Student: The target is a bacterial holo-[acyl-carrier-protein] synthase: MIVGTGIDIVEIGRIESSLNRHGARFAEKILAESELEELRLCSERIQNHFIAKRFAAKEAAAKALGSGFSGGITMRQIVVVHIESGKPELKFSGAAAELCAKLNIINSHLSISDERSYAVASVILESK

The starting binder is a nanobody, numbered sequentially along its chain: QVQLVESGGGLVQVGGSLRLSCVVSGSLSDSDVIGWYRQAPGKRREMVADILGDGLPYYAGSVKGRFTISRDNAKKTSYLQMNNVKPEDTGVYYCRLYSSYFYWGQGTQVTVSS

Predicted starting complex, target first:
Amino acid sequence: MIVGTGIDIVEIGRIESSLNRHGARFAEKILAESELEELRLCSERIQNHFIAKRFAAKEAAAKALGSGFSGGITMRQIVVVHIESGKPELKFSGAAAELCAKLNIINSHLSISDERSYAVASVILESK
Amino acid sequence: QVQLVESGGGLVQVGGSLRLSCVVSGSLSDSDVIGWYRQAPGKRREMVADILGDGLPYYAGSVKGRFTISRDNAKKTSYLQMNNVKPEDTGVYYCRLYSSYFYWGQGTQVTVSS
Repeated sequence: MIVGTGIDIVEIGRIESSLNRHGARFAEKILAESELEELRLCSERIQNHFIAKRFAAKEAAAKALGSGFSGGITMRQIVVVHIESGKPELKFSGAAAELCAKLNIINSHLSISDERSYAVASVILESK
Repeated sequence: QVQLVESGGGLVQVGGSLRLSCVVSGSLSDSDVIGWYRQAPGKRREMVADILGDGLPYYAGSVKGRFTISRDNAKKTSYLQMNNVKPEDTGVYYCRLYSSYFYWGQGTQVTVSS
């Protein structure tokens, strides 16, 4: 049963501006430790796209949960991981995981796409 | 599904040249980034170069001026031209497709001998 959907589109230039203004603190607010390790493997220019894709994915997930980033839910608690096939998936921790349990969420589905100037992500959440 | 197959590795003498290829099977978008990484024995994997869909390259400082990355979108292939190789260039070279999906190839060994 589908219990939530979310979509978000992010202008990559806005991510670049935020990185220039706030530096590493901006990325650390968005990315979990595992994602920060992946960011380190990216060239400097690719980092904007990497962060934008993660930002869009986490915003879309928060919309699908219906919570946004309220009640102790942060972007670092909504982690993008990749399974063996290379496909991106979501993993929840902390307050975000607690909300998933409360909503009986058993599956999440993530799709991410980007172009030169934009990243977009879509999330579907399923319950029992 | 997408697969990445690296080739062209082998033994090369110091100061010599070698050309690596990475063939992408499956979908390759103009917005996808192709990267080359390497891992020396006992060290962490590090970025060597990457290239945008429009052909704009980026290089790690350690290889800038010696290596050239290119891509042929019609052939879904990236090339890494390694010139004036040094002993520290020894390692396994990996291709990576940076898109919505993360893929690594199995790698190709480059060994620089004196």

Where do they meet?

Tutor: Every structure and binding outcome here is a computed prediction, not a measurement. The nanobody's framework and CDR2 face the target stretch from E37 to I46. Its CDR3 reaches target F50, K53, H82, S85 to P88, and I112.

Student: Briefly, how do the binder edits S99→A and F102→M change binding?

Tutor: They leave predicted binding about as is, so neither is kept. A99 loses a backbone hydrogen bond to target K53. M102 gives up phenylalanine's contact with target E38 and F50, but still touches H82 and bonds backbone to backbone with G86. The binder's R96 also loses its salt bridge to E38. The contacts don't explain why these losses cost so little.

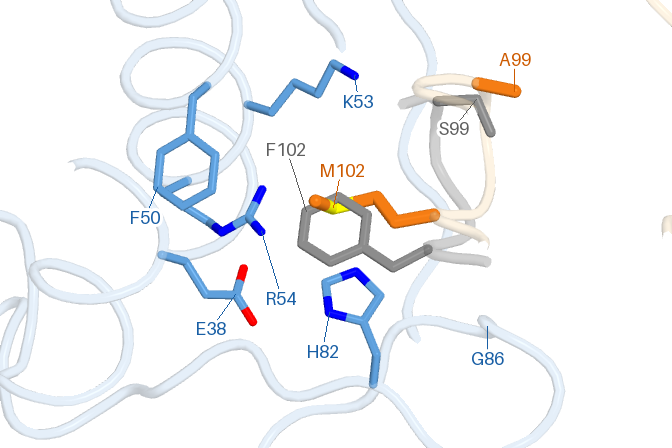
S99→A and F102→M near target F50, K53 and H82, with old side chains gray, new ones orange and target residues blue. Dashes in these pictures mark polar contacts in a single prediction; the text goes by what most predictions agree on, which may be fewer bonds.

Student: Suppose someone swaps in L52→A, in CDR2. Is that an upgrade?

Tutor: Yes, a predicted upgrade, and this mutant becomes the running best. Leucine rests against target R45, whereas alanine only grazes it. Perhaps the smaller side chain gives that arginine room, though the contacts don't establish this.

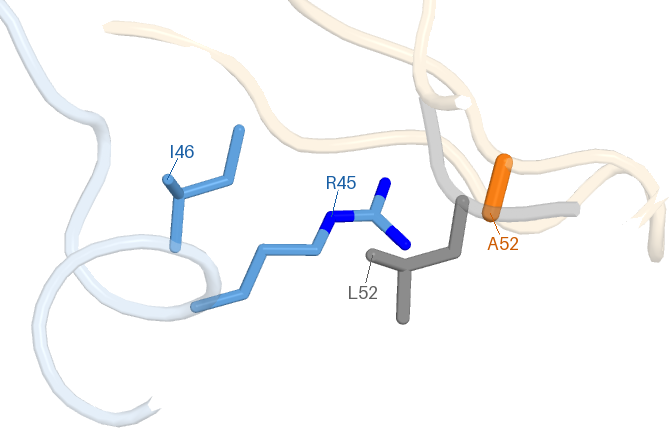
L52→A beside target R45 and I46.

Student: Do S31→D, D54→R and F102→D together weaken the interaction?

Tutor: No, it tightens in the prediction, and all three carry forward. Binder positions 31 and 54 previously had no stable contact. Now D31, in CDR1, forms a salt bridge with target R116, although it lies near E115, and binder R54 sits near that same arginine. D102 loses the contacts with target F50, H82 and G86 and neighbors the acidic E38. With such mixed electrostatics, no single edit can take the credit.

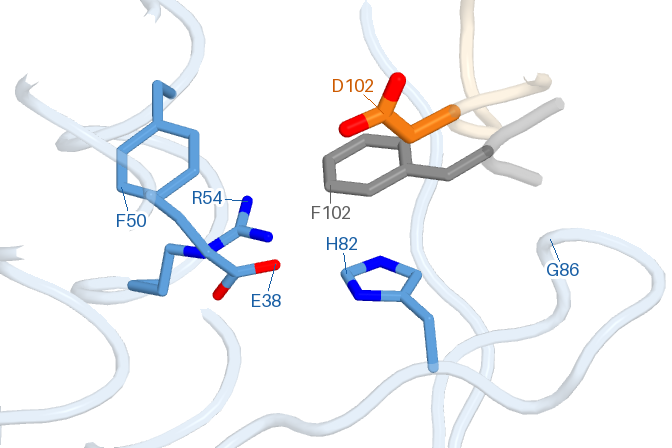
F102→D with target E38, F50, H82 and G86.

Student: What do D50→Y and Y103→R do to binding?

Tutor: They erode predicted binding severely, and the mutant has no reliable placement. In the running best, CDR2's D50 hydrogen-bonds to target S43 and forms both a backbone hydrogen bond and a salt bridge with target R45, while Y103 touches S85. Tyrosine cannot supply that negative charge, though either edit could contribute.

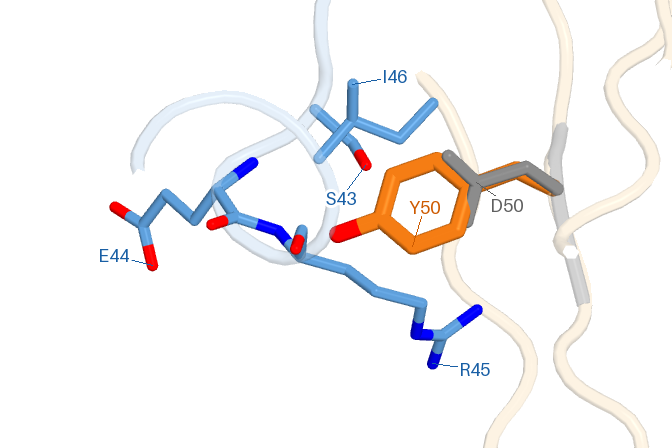
D50→Y laid onto the earlier design's pose, near target S43, R45 and I46.

Student: Would V33→N, D50→E and Y98→S be an upgrade?

Tutor: No, a large predicted downgrade, again without a trustworthy pose. Binder V33 lies against target R45 and I46, and Y98 against I46 and F50, so polar replacements plausibly strip away hydrophobic cover. Glutamate keeps the charge at 50 but reaches farther. Their effects can't be separated here.

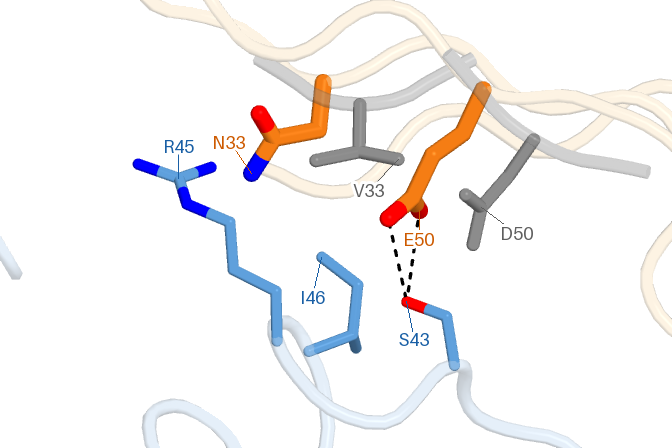
D50→E and V33→N with target S43, R45 and I46.

Student: Does Y98→F, in CDR3, weaken the interaction?

Tutor: No, the modelled interaction is essentially unaffected, and the running best stands. Phenylalanine meets target I46 and F50 just as tyrosine does, suggesting the hydroxyl is dispensable.

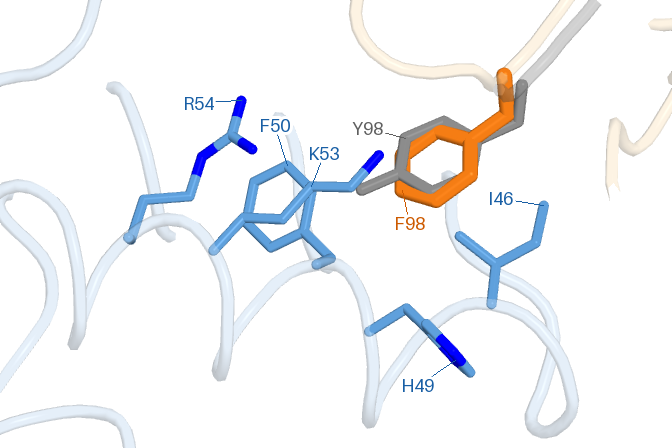
Y98→F near target I46, F50 and K53.

Student: And how does Y98→N change binding?

Tutor: It erodes predicted binding. Asparagine gains a hydrogen bond to target K53 but leaves I46 and F50. That patch apparently values a ring's broad nonpolar surface above a new polar bond.

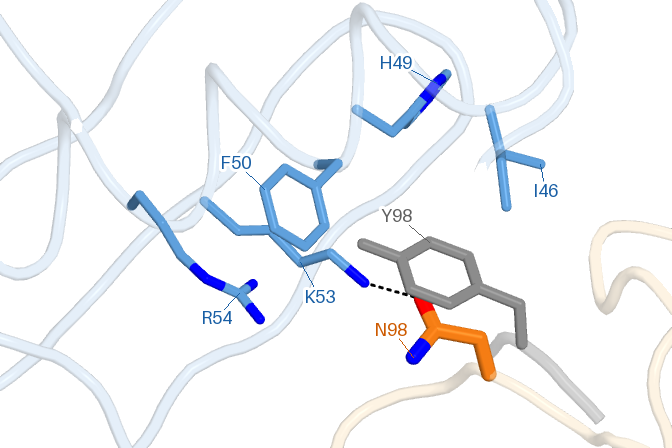
Y98→N near target I46, F50 and K53.

Student: Suppose we swap in V33→M, in CDR1. An upgrade?

Tutor: No, a steep downgrade in the prediction. Methionine touches target R45 and I46 as valine does, and although binder R96 loses a hydrogen bond to the backbone of L41, the neutral Y98→F loses that too. The contacts leave the drop unexplained; the spot may need a compact side chain.

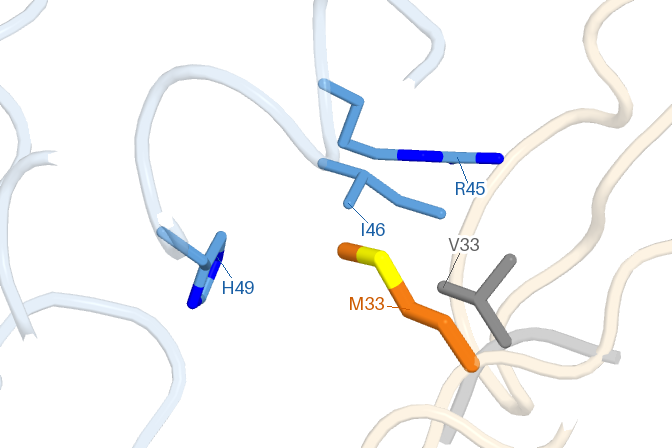
V33→M beside target R45, I46 and H49.

Student: Does D50→N weaken the interaction?

Tutor: Yes, it is predicted to weaken drastically, with no dependable pose. Asparagine is about aspartate's size and can hydrogen-bond, but it is uncharged. That points to the salt bridge with target R45 as an anchor.

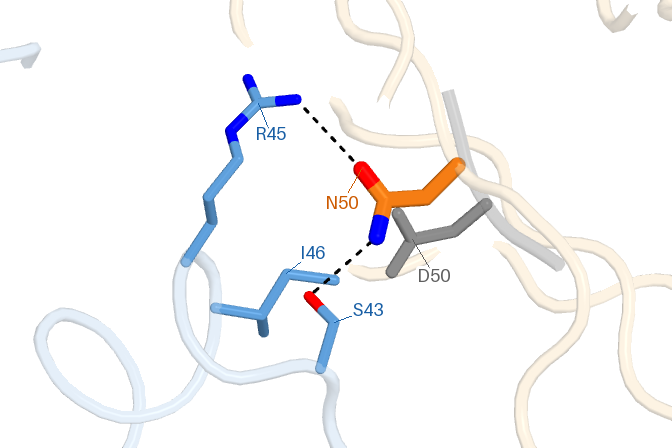
D50→N with target S43, R45 and I46.

Student: How do Y98→F, S100→P and Y101→F change binding?

Tutor: They erode computed binding. F98 and F101 keep their tyrosines' partners: target I46 and F50, and G86 to P88, respectively. Serine 100 skims target K53 and I112 to D114, whereas proline makes a backbone hydrogen bond to H82, and binder S99 loses its bond to K53. Since Y98→F alone is neutral, proline reshaping the loop is a reasonable suspect, but Y101→F isn't cleared.

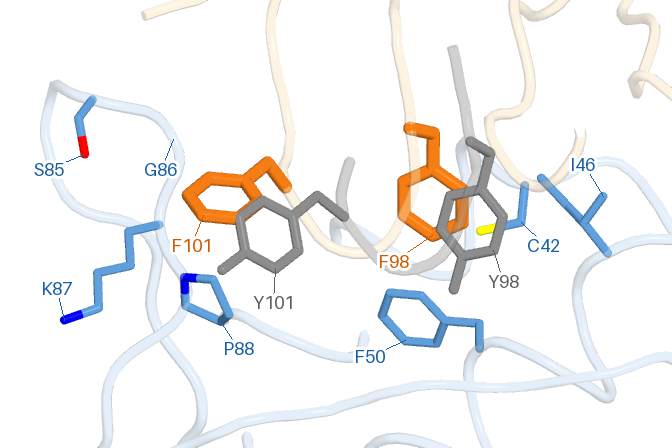
Y98→F and Y101→F with target I46, F50 and G86 to P88.

Student: Is L56→F, in CDR2, an upgrade?

Tutor: No, the prediction is more of a wash, so leucine stays. Either residue bonds to target R45 through the backbone, which probably makes the side chain less important.

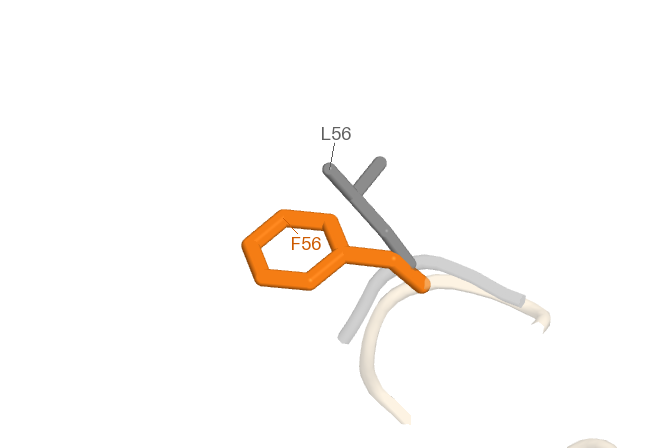
L56→F, with no target residue close enough to be drawn.

Student: Do Y98→W and S100→D weaken the interaction?

Tutor: No, the modelled interaction tightens, making this the running best. Tryptophan keeps target I46 and F50 and extends to H49 and K53. Where serine only brushes the surface, D100 sits against target S113 and hydrogen-bonds to it, despite the acidic D114 nearby. Both the wider ring and the new bond may help.

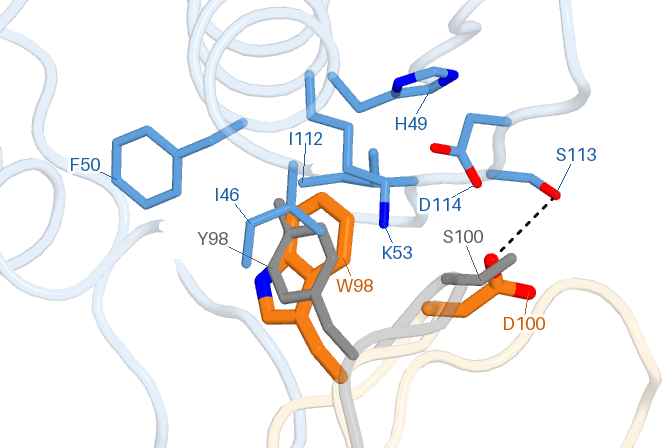
Y98→W and S100→D with target I46, H49, F50, K53 and S113.

Student: What does D102→S do to binding?

Tutor: It boosts predicted binding and carries forward. In the running best, D102 touches target H82 and bonds to the G86 backbone, but lies near E38. Serine keeps those contacts without the like charge, and binder R96 regains its salt bridge to E38, so relieved repulsion is a likely reason. W98 also trades target H49 and K53 for C42.

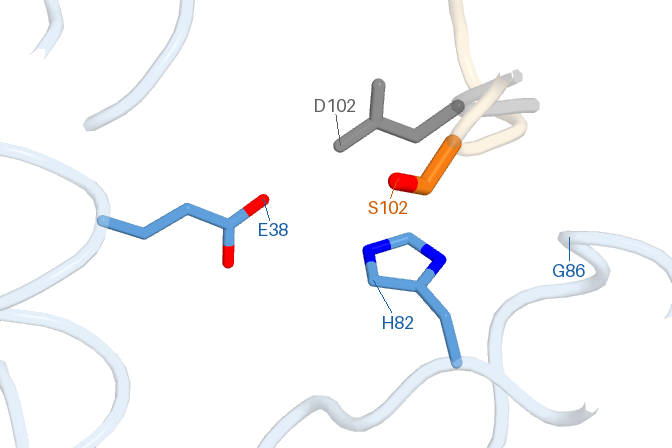
D102→S with target E38, H82 and G86.

Student: Suppose S102→F restores the original residue. An upgrade?

Tutor: No, a predicted downgrade. Phenylalanine keeps target H82 and G86 and adds F50, while binder framework R45 loses touch with target L41. More contact needn't mean a better fit; the ring may crowd a region that now holds W98.

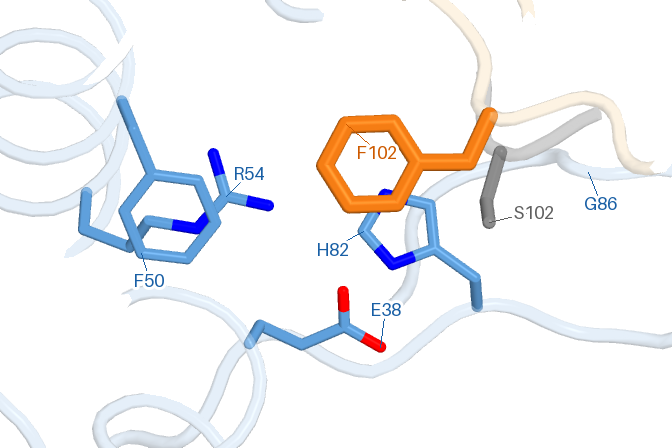
S102→F with target E38, F50, H82 and G86.

Student: Does Y101→L together with S102→F weaken the interaction?

Tutor: Yes, sharply in the prediction. Leucine keeps target G86 and K87 but loses P88, while F102 retains H82 and G86 and reaches target R54. The drop exceeds that of S102→F alone, suggesting that tyrosine's ring against the proline matters.

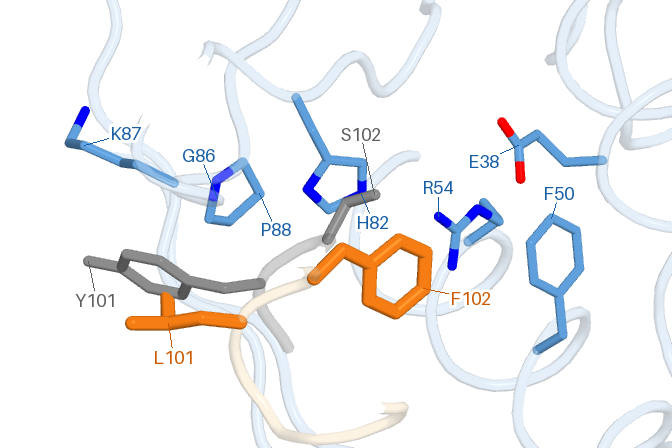
Y101→L and S102→F with target R54, H82 and G86 to P88.

Student: How does D100→Y change binding?

Tutor: It erodes predicted binding. In the running best, D100 forms a salt bridge with target K53 and touches I112. Tyrosine finds no lasting partner, and binder S102 lets go of H82 and G86, so the aspartate may help hold the loop down.

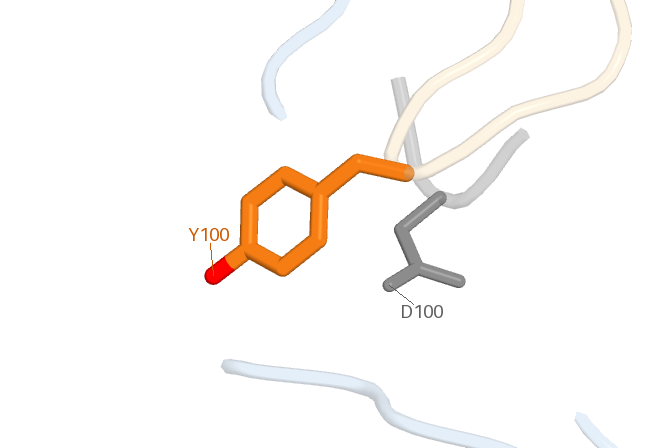
D100→Y with the old binder laid onto the new pose and no target residue close enough to be drawn.

Student: Would D50→T be an upgrade?

Tutor: No, a major predicted downgrade, with no convincing pose. Threonine's hydroxyl might replace the hydrogen bond to target S43, but not the salt bridge with target R45. Every mutant that replaces D50 fares this badly, even the one with glutamate, so both charge and reach may matter, although that mutant has other edits.

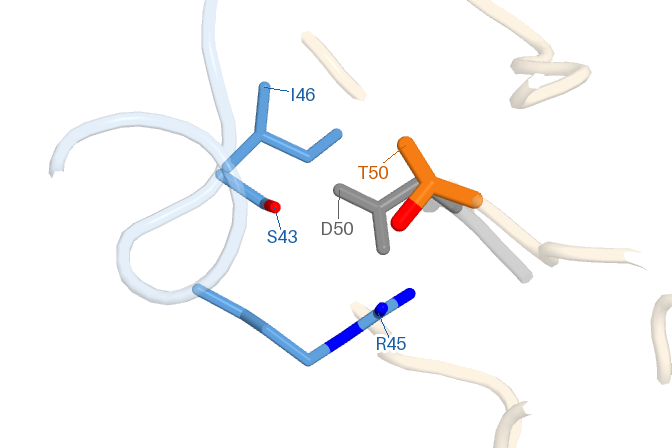
D50→T with target S43, R45 and I46.

Student: Do W98→F and D100→N weaken the interaction?

Tutor: Yes, the modelled interaction weakens. Tryptophan spans target L41, C42, I46 and F50, while phenylalanine retains only I46. N100 touches I112 and S113 but forfeits the salt bridge to K53. Either loss could be responsible.

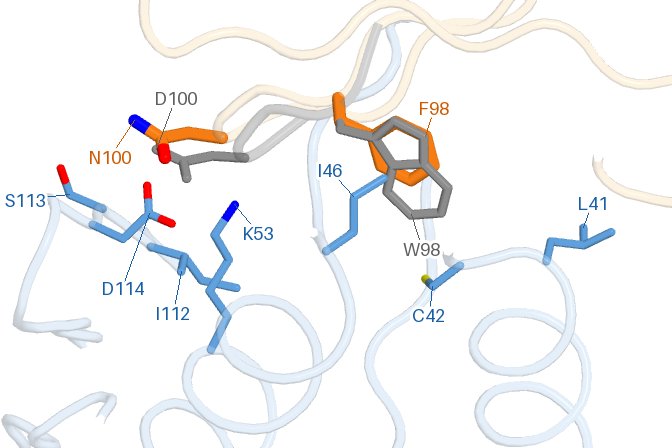
W98→F and D100→N with target L41, C42, I46, K53 and I112.

Student: So which design is best overall?

Tutor: The D102→S mutant, predicted to bind far better than the start, with a confidently modelled interface. It carries S31→D, L52→A, D54→R, Y98→W, S100→D and F102→S: QVQLVESGGGLVQVGGSLRLSCVVSGSLSDDDVIGWYRQAPGKRREMVADIAGRGLPYYAGSVKGRFTISRDNAKKTSYLQMNNVKPEDTGVYYCRLWSDYSYWGQGTQVTVSS

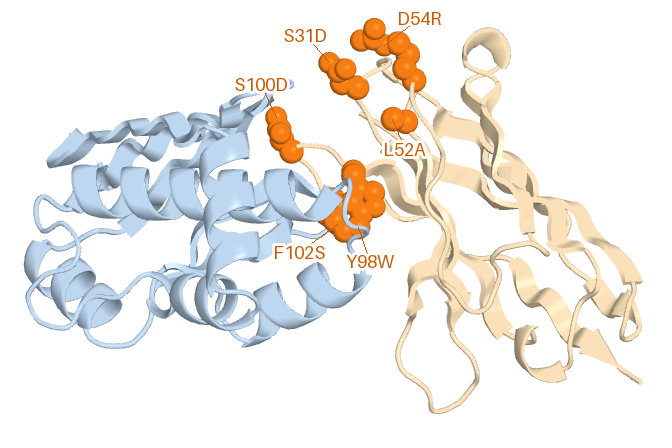
The final complex, with the target pale blue, the binder pale orange and side chains that differ from the start as orange spheres.

Student: What does this target want from a binder?

Tutor: The predictions favor aspartate at binder position 50, engaging target S43 and R45, with a compact valine at 33 and a small alanine at 52 nearby. In CDR3 they favor an aromatic at 98 over target I46 and F50, with tryptophan and D100 the best pairing tried, the acid facing K53. They also favor tyrosine at 101 along G86 to P88, and a small, neutral residue at 102. Binder R44 and R96 complement target E37 and E38, though neither is varied; the value of D31 and R54 remains unresolved.

They disfavor replacing D50, methionine at 33, a small polar residue at 98, tyrosine at 100, and probably leucine at 101. With W98 and D100 in place, both aspartate and phenylalanine at 102 are expected to bind less well than serine.